Engineer: The target is a response regulator from Bacteroidia, possibly just one domain of it.

Target sequence: MADENNTLLYVDDESINLMLFDKLFSKNYNVITAESGFKALDLMQKHPEIKLIFSDMKMPEMNGIEFIKKAQQQYSDKCYYIISGYEINDEIDEALTKGLISDYFKKPFNMVELNNAIQKNLEQ

Starting nanobody, numbered sequentially along the chain: QVQLVESGGGLVQAGGSLRLSCAASGRTSSIFIMGWFRQAPGKEREIVGAIILAMSAVYYADSVRGRVTISRDYAQNTVYLQMNSLKPEDTAVYYCAATADDDVGGLEEPGAYDYWGQGTQVTVSS

A model of the two together, with the target as the first chain:
């Protein structure tokens, strides 16, 4: 019952980042990883217990904002975050303003700050 | 096979700032984690902060929380440690360290790092 409140989805096209995110966060959370926005959408259907979604911005074929727009159409009750490099643009700012994402983390992202955001959200 | 060179140390008054640089050369493509450590006289070497390069994720020790920032320059294989609001207790030799090991659970431990620079002295006067 309470386990569904600590399940995260991390979306990134680089397998090394998926493995590292899992190593960093699976000690304290249930971590699901996806190598693309397409795979992420499939996993969200299979795992309704996912509550928080973190997506890298730059991915082939479907970037993080495009993925989140599609996910929001069916899963508007989830919390979405973007992790972005130095290429912050108007697309990310617009997504934040429209409430498509709850926040974004600029790389290099602070692991403690990201963990604090997770903890704060899961306590609700 | 990896060589690390620190620079930017020196004497600074309390409340001041310094930016340390760590330039990496050699087989740098294998590096997973780069860390900043410090050792005050008579004390053990301790973590200041680290960056996991592939993810661009950073960690900072509690003793320096809110006062330091790690950044990198991909073009020059250089990692920076920006230190602000310096205190006399920050006086130490600062070391850059690196490892090819992807064991992120050990990033705080000096023993997890394979390569070390020779250190740069930071002295904070009152």
């Amino acid at each position: 019952m309470a386990d569904e409140n600590n399940t995260l989805l991390y979306v990134d096209d680089e397998s090394i980042n998926l493995m590292l995110f899992d190593k960093l966060f699976s000690k304290n959370y249930n971590v699901i990883t996806a190598e693309s926005g397409f795979k992420a959408l499939d996993l969200m259907q299979k795992h309704p217990e996912i509550k928080l979604i973190f997506s890298d911005m730059k991915m082939p074929e479907m970037n993080g904002i495009e993925f989140i727009k599609k996910a929001q159409q069916q899963y508007s009750d989830k919390c979405y975050y973007i992790i972005s490099g130095y290429e912050i643009n108007d697309e990310i700012d617009e997504a934040l303003t429209k409430g498509l994402i709850s926040d974004y983390f600029k790389k290099p992202f602070n692991m403690v700050e990201l963990n604090n955001a997770i903890q704060k959200n899961l306590e609700q | 096979q990896v060589q690390l060179v620190e620079s930017g140390g020196g004497l600074v008054q309390a409340g001041g700032s310094l930016r340390l640089s760590c330039a990496a050369s050699g087989r740098t493509s294998s590096i997973f984690i780069m860390g900043w450590f410090r050792q005050a006289p008579g004390k053990e070497r301790e973590i200041v902060g680290a960056i996991i390069l592939a993810m661009s994720a950073v960690y900072y020790a509690d003793s320096v929380r809110g006062r330091v920032t790690i950044s990198r320059d991909y073009a020059q294989n250089t990692v920076y440690l920006q230190m602000n609001s310096l205190k006399p207790e920050d006086t130490a030799v600062y070391y850059c360290a690196a490892t090819a090991d992807d064991d992120v659970g050990g990033l705080e431990e000096p023993g997890a790092y394979d390569y070390w620079g020779q250190g740069t002295q930071v002295t904070v006067s009152s």

Analyst: None of these binders has been made or tested; structures and binding effects alike are predictions.

Engineer: The first step is V58F. The binder's V58, in CDR2, rests against target P108 and N110 and forms backbone hydrogen bonds with F109 and M111. Would this mature affinity?

Analyst: No, predicted affinity erodes sharply, and no reliable binding pose emerges. The ring may be too bulky where the two backbones come so close.

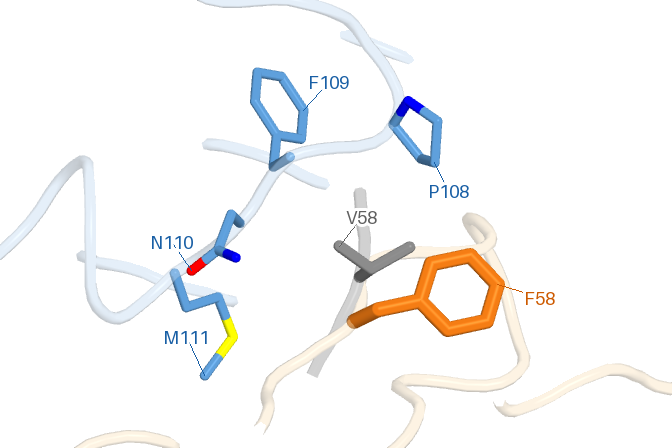
V58F beside target P108, F109, N110 and M111, with the old side chain gray, the new one orange and target residues blue. The close-ups each come from a single predicted structure, whose polar contacts are dashed; the discussion ignores those that don't recur across predictions.

Engineer: Next is I52R+Y59R+D102S. In CDR2, I52 touches target L24 and M111, and Y59 touches M111; in CDR3, D102 forms a salt bridge with target K23. Which way does affinity move?

Analyst: Steeply downward in the prediction, with no dependable pose. Two positive charges against hydrophobic residues could be responsible, but the three effects can't be separated.

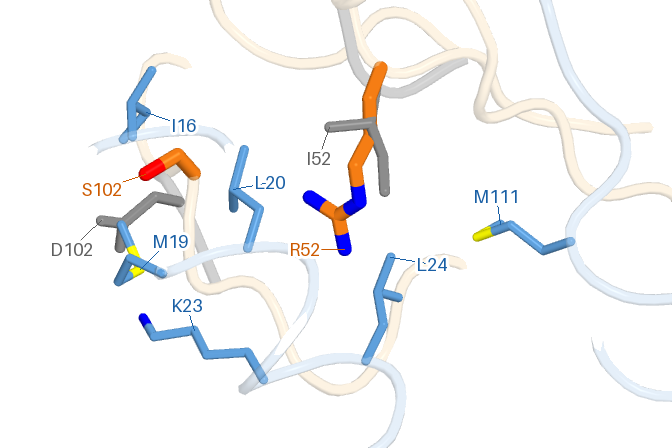
I52R and D102S, overlaid on the baseline pose, near target L20, K23, L24 and M111.

Engineer: Does D102P alone, giving up that salt bridge to target K23, hurt binding?

Analyst: No, predicted binding is essentially unchanged, so the baseline stays. Proline only grazes target L20 and K23, and binder I52 loses contact with M111. The salt bridge appears dispensable.

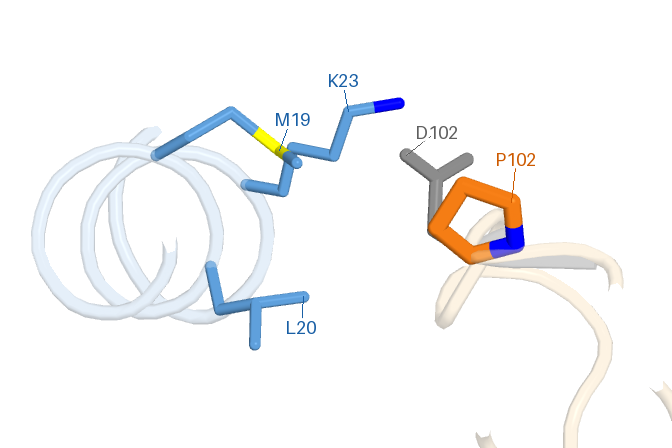
D102P near target M19, L20 and K23.

Engineer: Would A54E+A57K+T99S mature affinity? In CDR2, A54 brushes target I16, N17 and L20, while A57 lies against F109 and M111. T99, in CDR3, has no stable contact.

Analyst: No, computed affinity falls heavily, and the binder can't be placed with confidence. Long, charged side chains may fit poorly where alanines face mostly nonpolar surface, though no mutation is isolated.

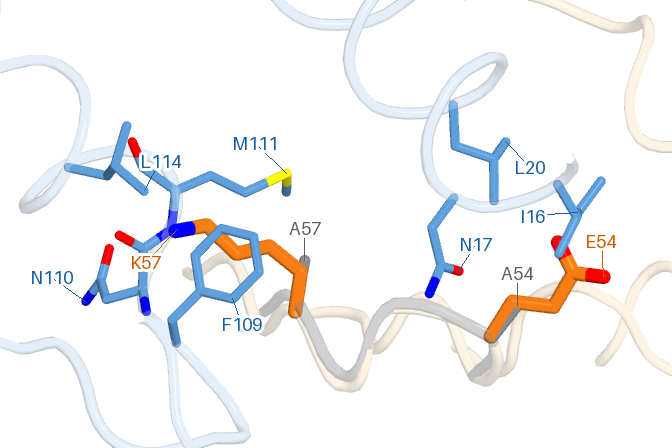
A54E and A57K, overlaid on the baseline pose, near target I16, N17, L20, F109 and M111.

Engineer: Where does affinity go with A54G+G105D+G111D? A54 has those light contacts, and neither CDR3 glycine touches the target consistently.

Analyst: Downward, by prediction. Binder D105 gains a salt bridge with target K27, D111 makes no lasting contact, G54 no longer reaches I16, and I52 loses M111. Lost packing or altered loop flexibility might outweigh the new charge pair.

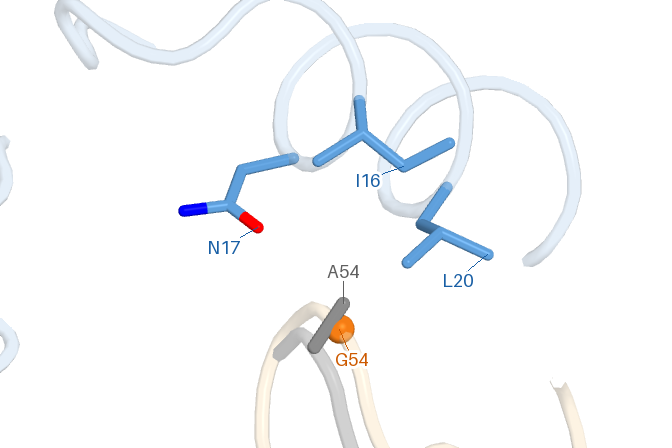
A54G near target I16, N17 and L20.

Engineer: Does M55L+S56G+A57K hurt binding? In CDR2, M55 nestles against target L20, F21 and F109. S56 touches K107 and P108 and hydrogen-bonds to F109, backbone to backbone. A57 meets F109 and M111.

Analyst: Yes, predicted binding suffers badly, and no credible pose remains. A57K has now appeared in two large losses, which makes it a suspect without proving anything.

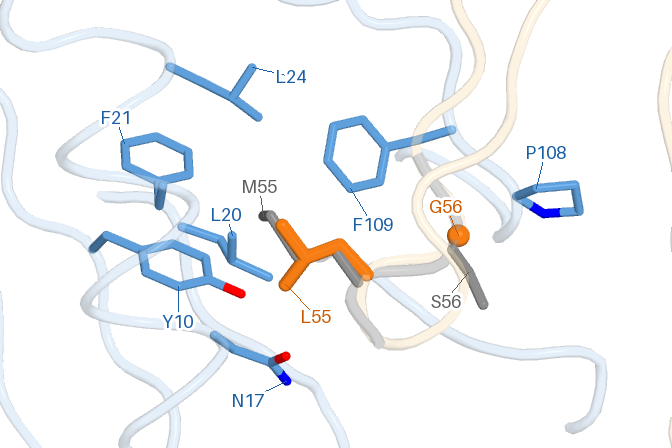
M55L and S56G, overlaid on the baseline pose, near target L20, F21, P108 and F109.

Engineer: Would V58Q, replacing the valine against target P108 and N110, be affinity-maturing?

Analyst: No, modelled affinity drops greatly, again without a trustworthy pose. Both aromatic and polar replacements fare poorly, suggesting that valine's compact, branched shape suits the backbone pairing.

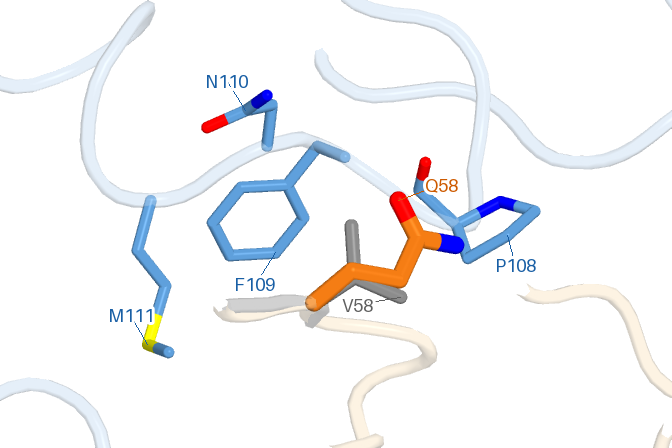
V58Q, overlaid on the baseline pose, beside target P108, F109, N110 and M111.

Engineer: Which direction does S56Q+D102P+L107F take affinity? S56 contacts target K107, P108 and the F109 backbone, D102 pairs with K23, and the binder's L107, in CDR3, just skims M111.

Analyst: Strongly upward in the prediction, and this becomes the baseline. Q56 keeps serine's contacts, P102 brushes target M19, L20 and K23, and binder F107 settles against L24 and M111. The ring plausibly covers that hydrophobic patch better. D102P alone was neutral, but the gain belongs to the combination.

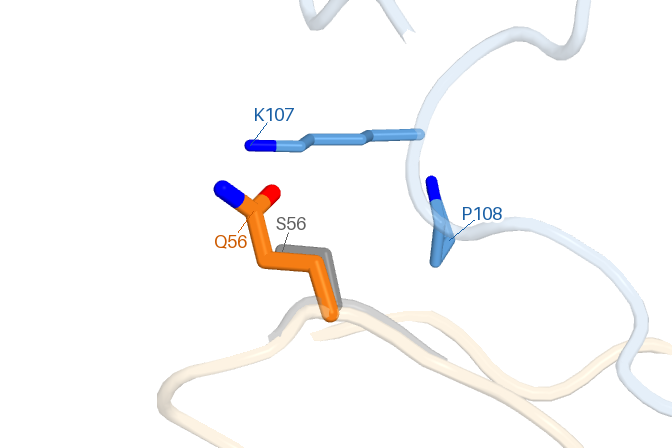
S56Q beside target K107 and P108.

Engineer: On this baseline, V104 in CDR3 sits against target L20 and L24. Does V104I hurt binding?

Analyst: Yes, it is predicted to. Isoleucine adds contact with target K23, but binder F107 loses L24. The extra methyl group may crowd the ring away, so the mutation is dropped.

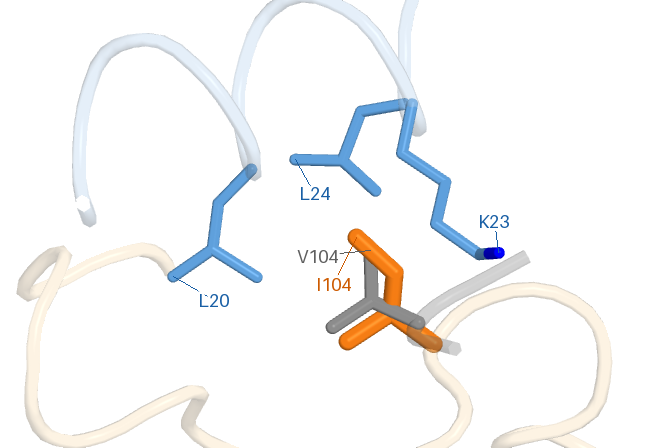
V104I near target L20, K23 and L24.

Engineer: Would A57Y mature affinity? The alanine lies against target F109 and M111.

Analyst: No, expected affinity erodes severely, with no convincing pose. Together with the lysine variants, this suggests room for only a small side chain.

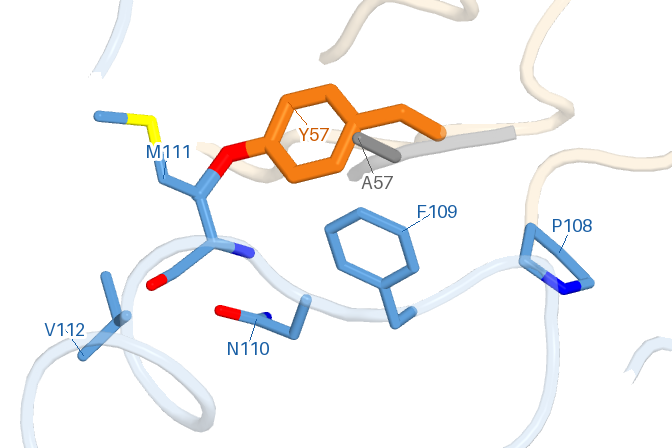
A57Y, overlaid on the baseline pose, near target P108, F109, N110, M111 and V112.

Engineer: How does affinity move with V58T? The valine still touches target P108 and N110 and pairs with the F109 and M111 backbone.

Analyst: Downward in the model, though less drastically than with phenylalanine or glutamine. Threonine keeps the pairing and P108 contact and adds a hydrogen bond to the F109 backbone, but loses N110. Its similar shape probably preserves the pose, while the hydroxyl substitutes poorly for a methyl.

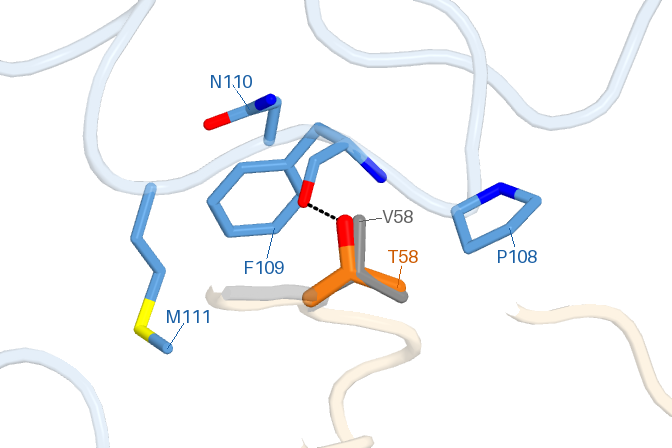
V58T beside target P108, F109, N110 and M111.

Engineer: Does I52F hurt binding? I52 currently contacts target L20, L24 and M111.

Analyst: Yes, computed binding weakens. The ring keeps L24 and M111 but not L20, while binder M55 loses L24 and Y59 loses M111. Its bulk seems to disturb its neighbors.

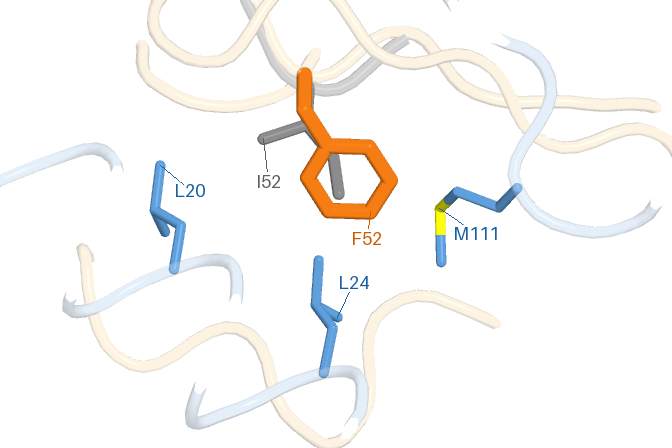
I52F near target L20, L24 and M111.

Engineer: Would F107Y count as maturing? The binder's phenylalanine rests on target L24 and M111.

Analyst: Yes, predicted affinity improves, and the mutation joins the baseline. Tyrosine keeps both contacts, while binder I52 loses L20 and Y59 loses M111. The contacts don't explain this gain.

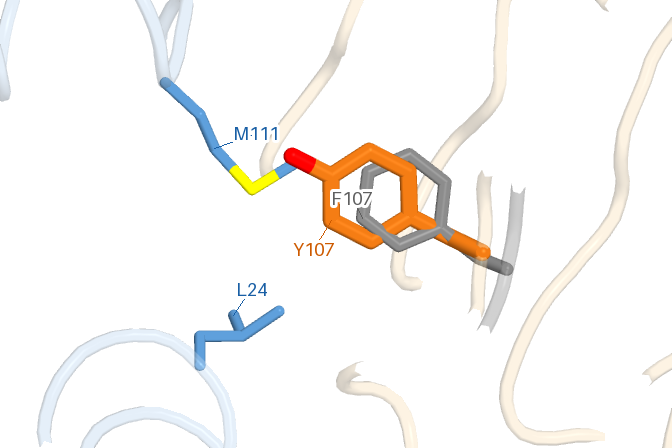
F107Y beside target L24 and M111.

Engineer: Which way does M55L alone move affinity? M55 now touches target N17, L20, F21, L24 and F109.

Analyst: Upward by prediction, so it is carried forward. Leucine trades target L24 for Y10 and keeps the rest. Binder I52 regains L20 but loses M111, and the G105 backbone hydrogen-bonds to target K27. A branched, less flexible side chain may fit this largely hydrophobic pocket better. The earlier loss with M55L+S56G+A57K thus probably came from the other mutations, although the baseline differed.

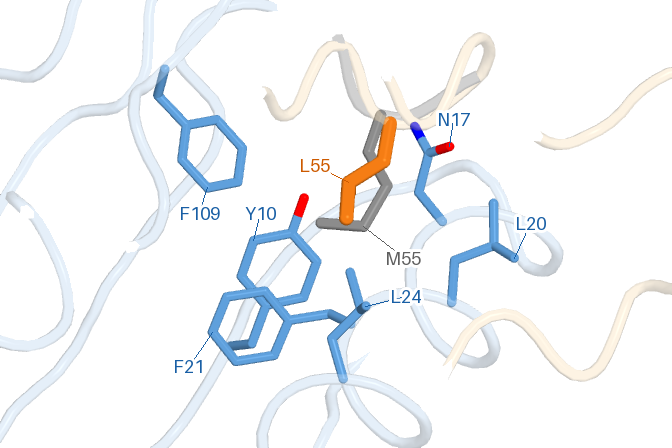
M55L among target Y10, N17, L20, F21, L24 and F109.

Engineer: Does Q56G hurt binding? Q56 lies against target K107 and P108, with a backbone hydrogen bond to F109.

Analyst: Yes, predicted binding declines, and glutamine stays. Glycine retains the hydrogen bond but loses both packing contacts, and may also loosen the loop.

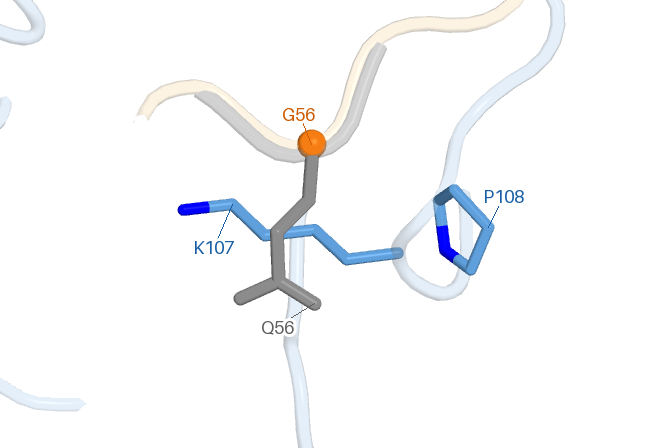
Q56G beside target K107 and P108.

Engineer: Which design is best overall?

Analyst: The one carrying M55L+S56Q+D102P+L107Y, predicted to bind far better than the start, with a confidently modelled interface.

Final sequence: QVQLVESGGGLVQAGGSLRLSCAASGRTSSIFIMGWFRQAPGKEREIVGAIILALQAVYYADSVRGRVTISRDYAQNTVYLQMNSLKPEDTAVYYCAATADPDVGGYEEPGAYDYWGQGTQVTVSS

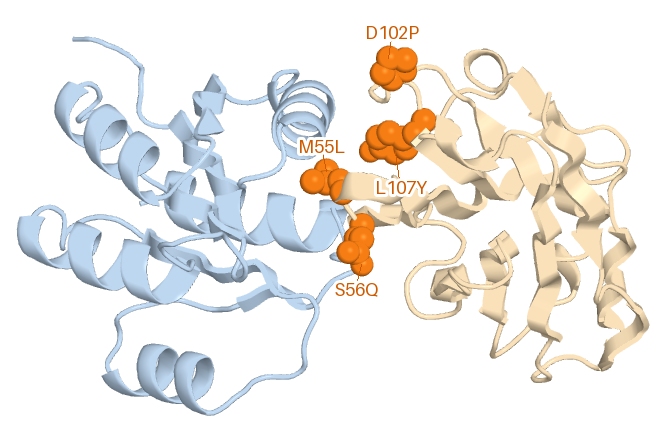
The final complex, with the target pale blue, the binder pale orange and side chains differing from the start as orange spheres.

Engineer: What does this target want from a binder?

Analyst: The predictions favor backbone pairing with its loop and snug hydrophobic packing on the adjoining helices. Binder positions 56 and 58 pair with the backbone of target F109 and M111. That stretch prefers a side chain at 56 that reaches K107 and P108, as glutamine does, a small alanine at 57 and valine at 58.

Leucine at binder 55 suits the pocket formed by target Y10, N17, L20, F21 and F109. Isoleucine at 52 and valine at 104 cover L20 and L24, and an aromatic at 107, preferably tyrosine, covers L24 and M111. Binder F32 and Y59, neither varied alone, add contacts with target I16 and L20, and with V112, respectively.

The predictions argue against extra bulk at binder 52, 57, 58 and 104, polar replacements at 58, glycine at 56 and, less certainly, new charges in CDR2. Salt bridges to target K23 or K27 show no clear predicted benefit.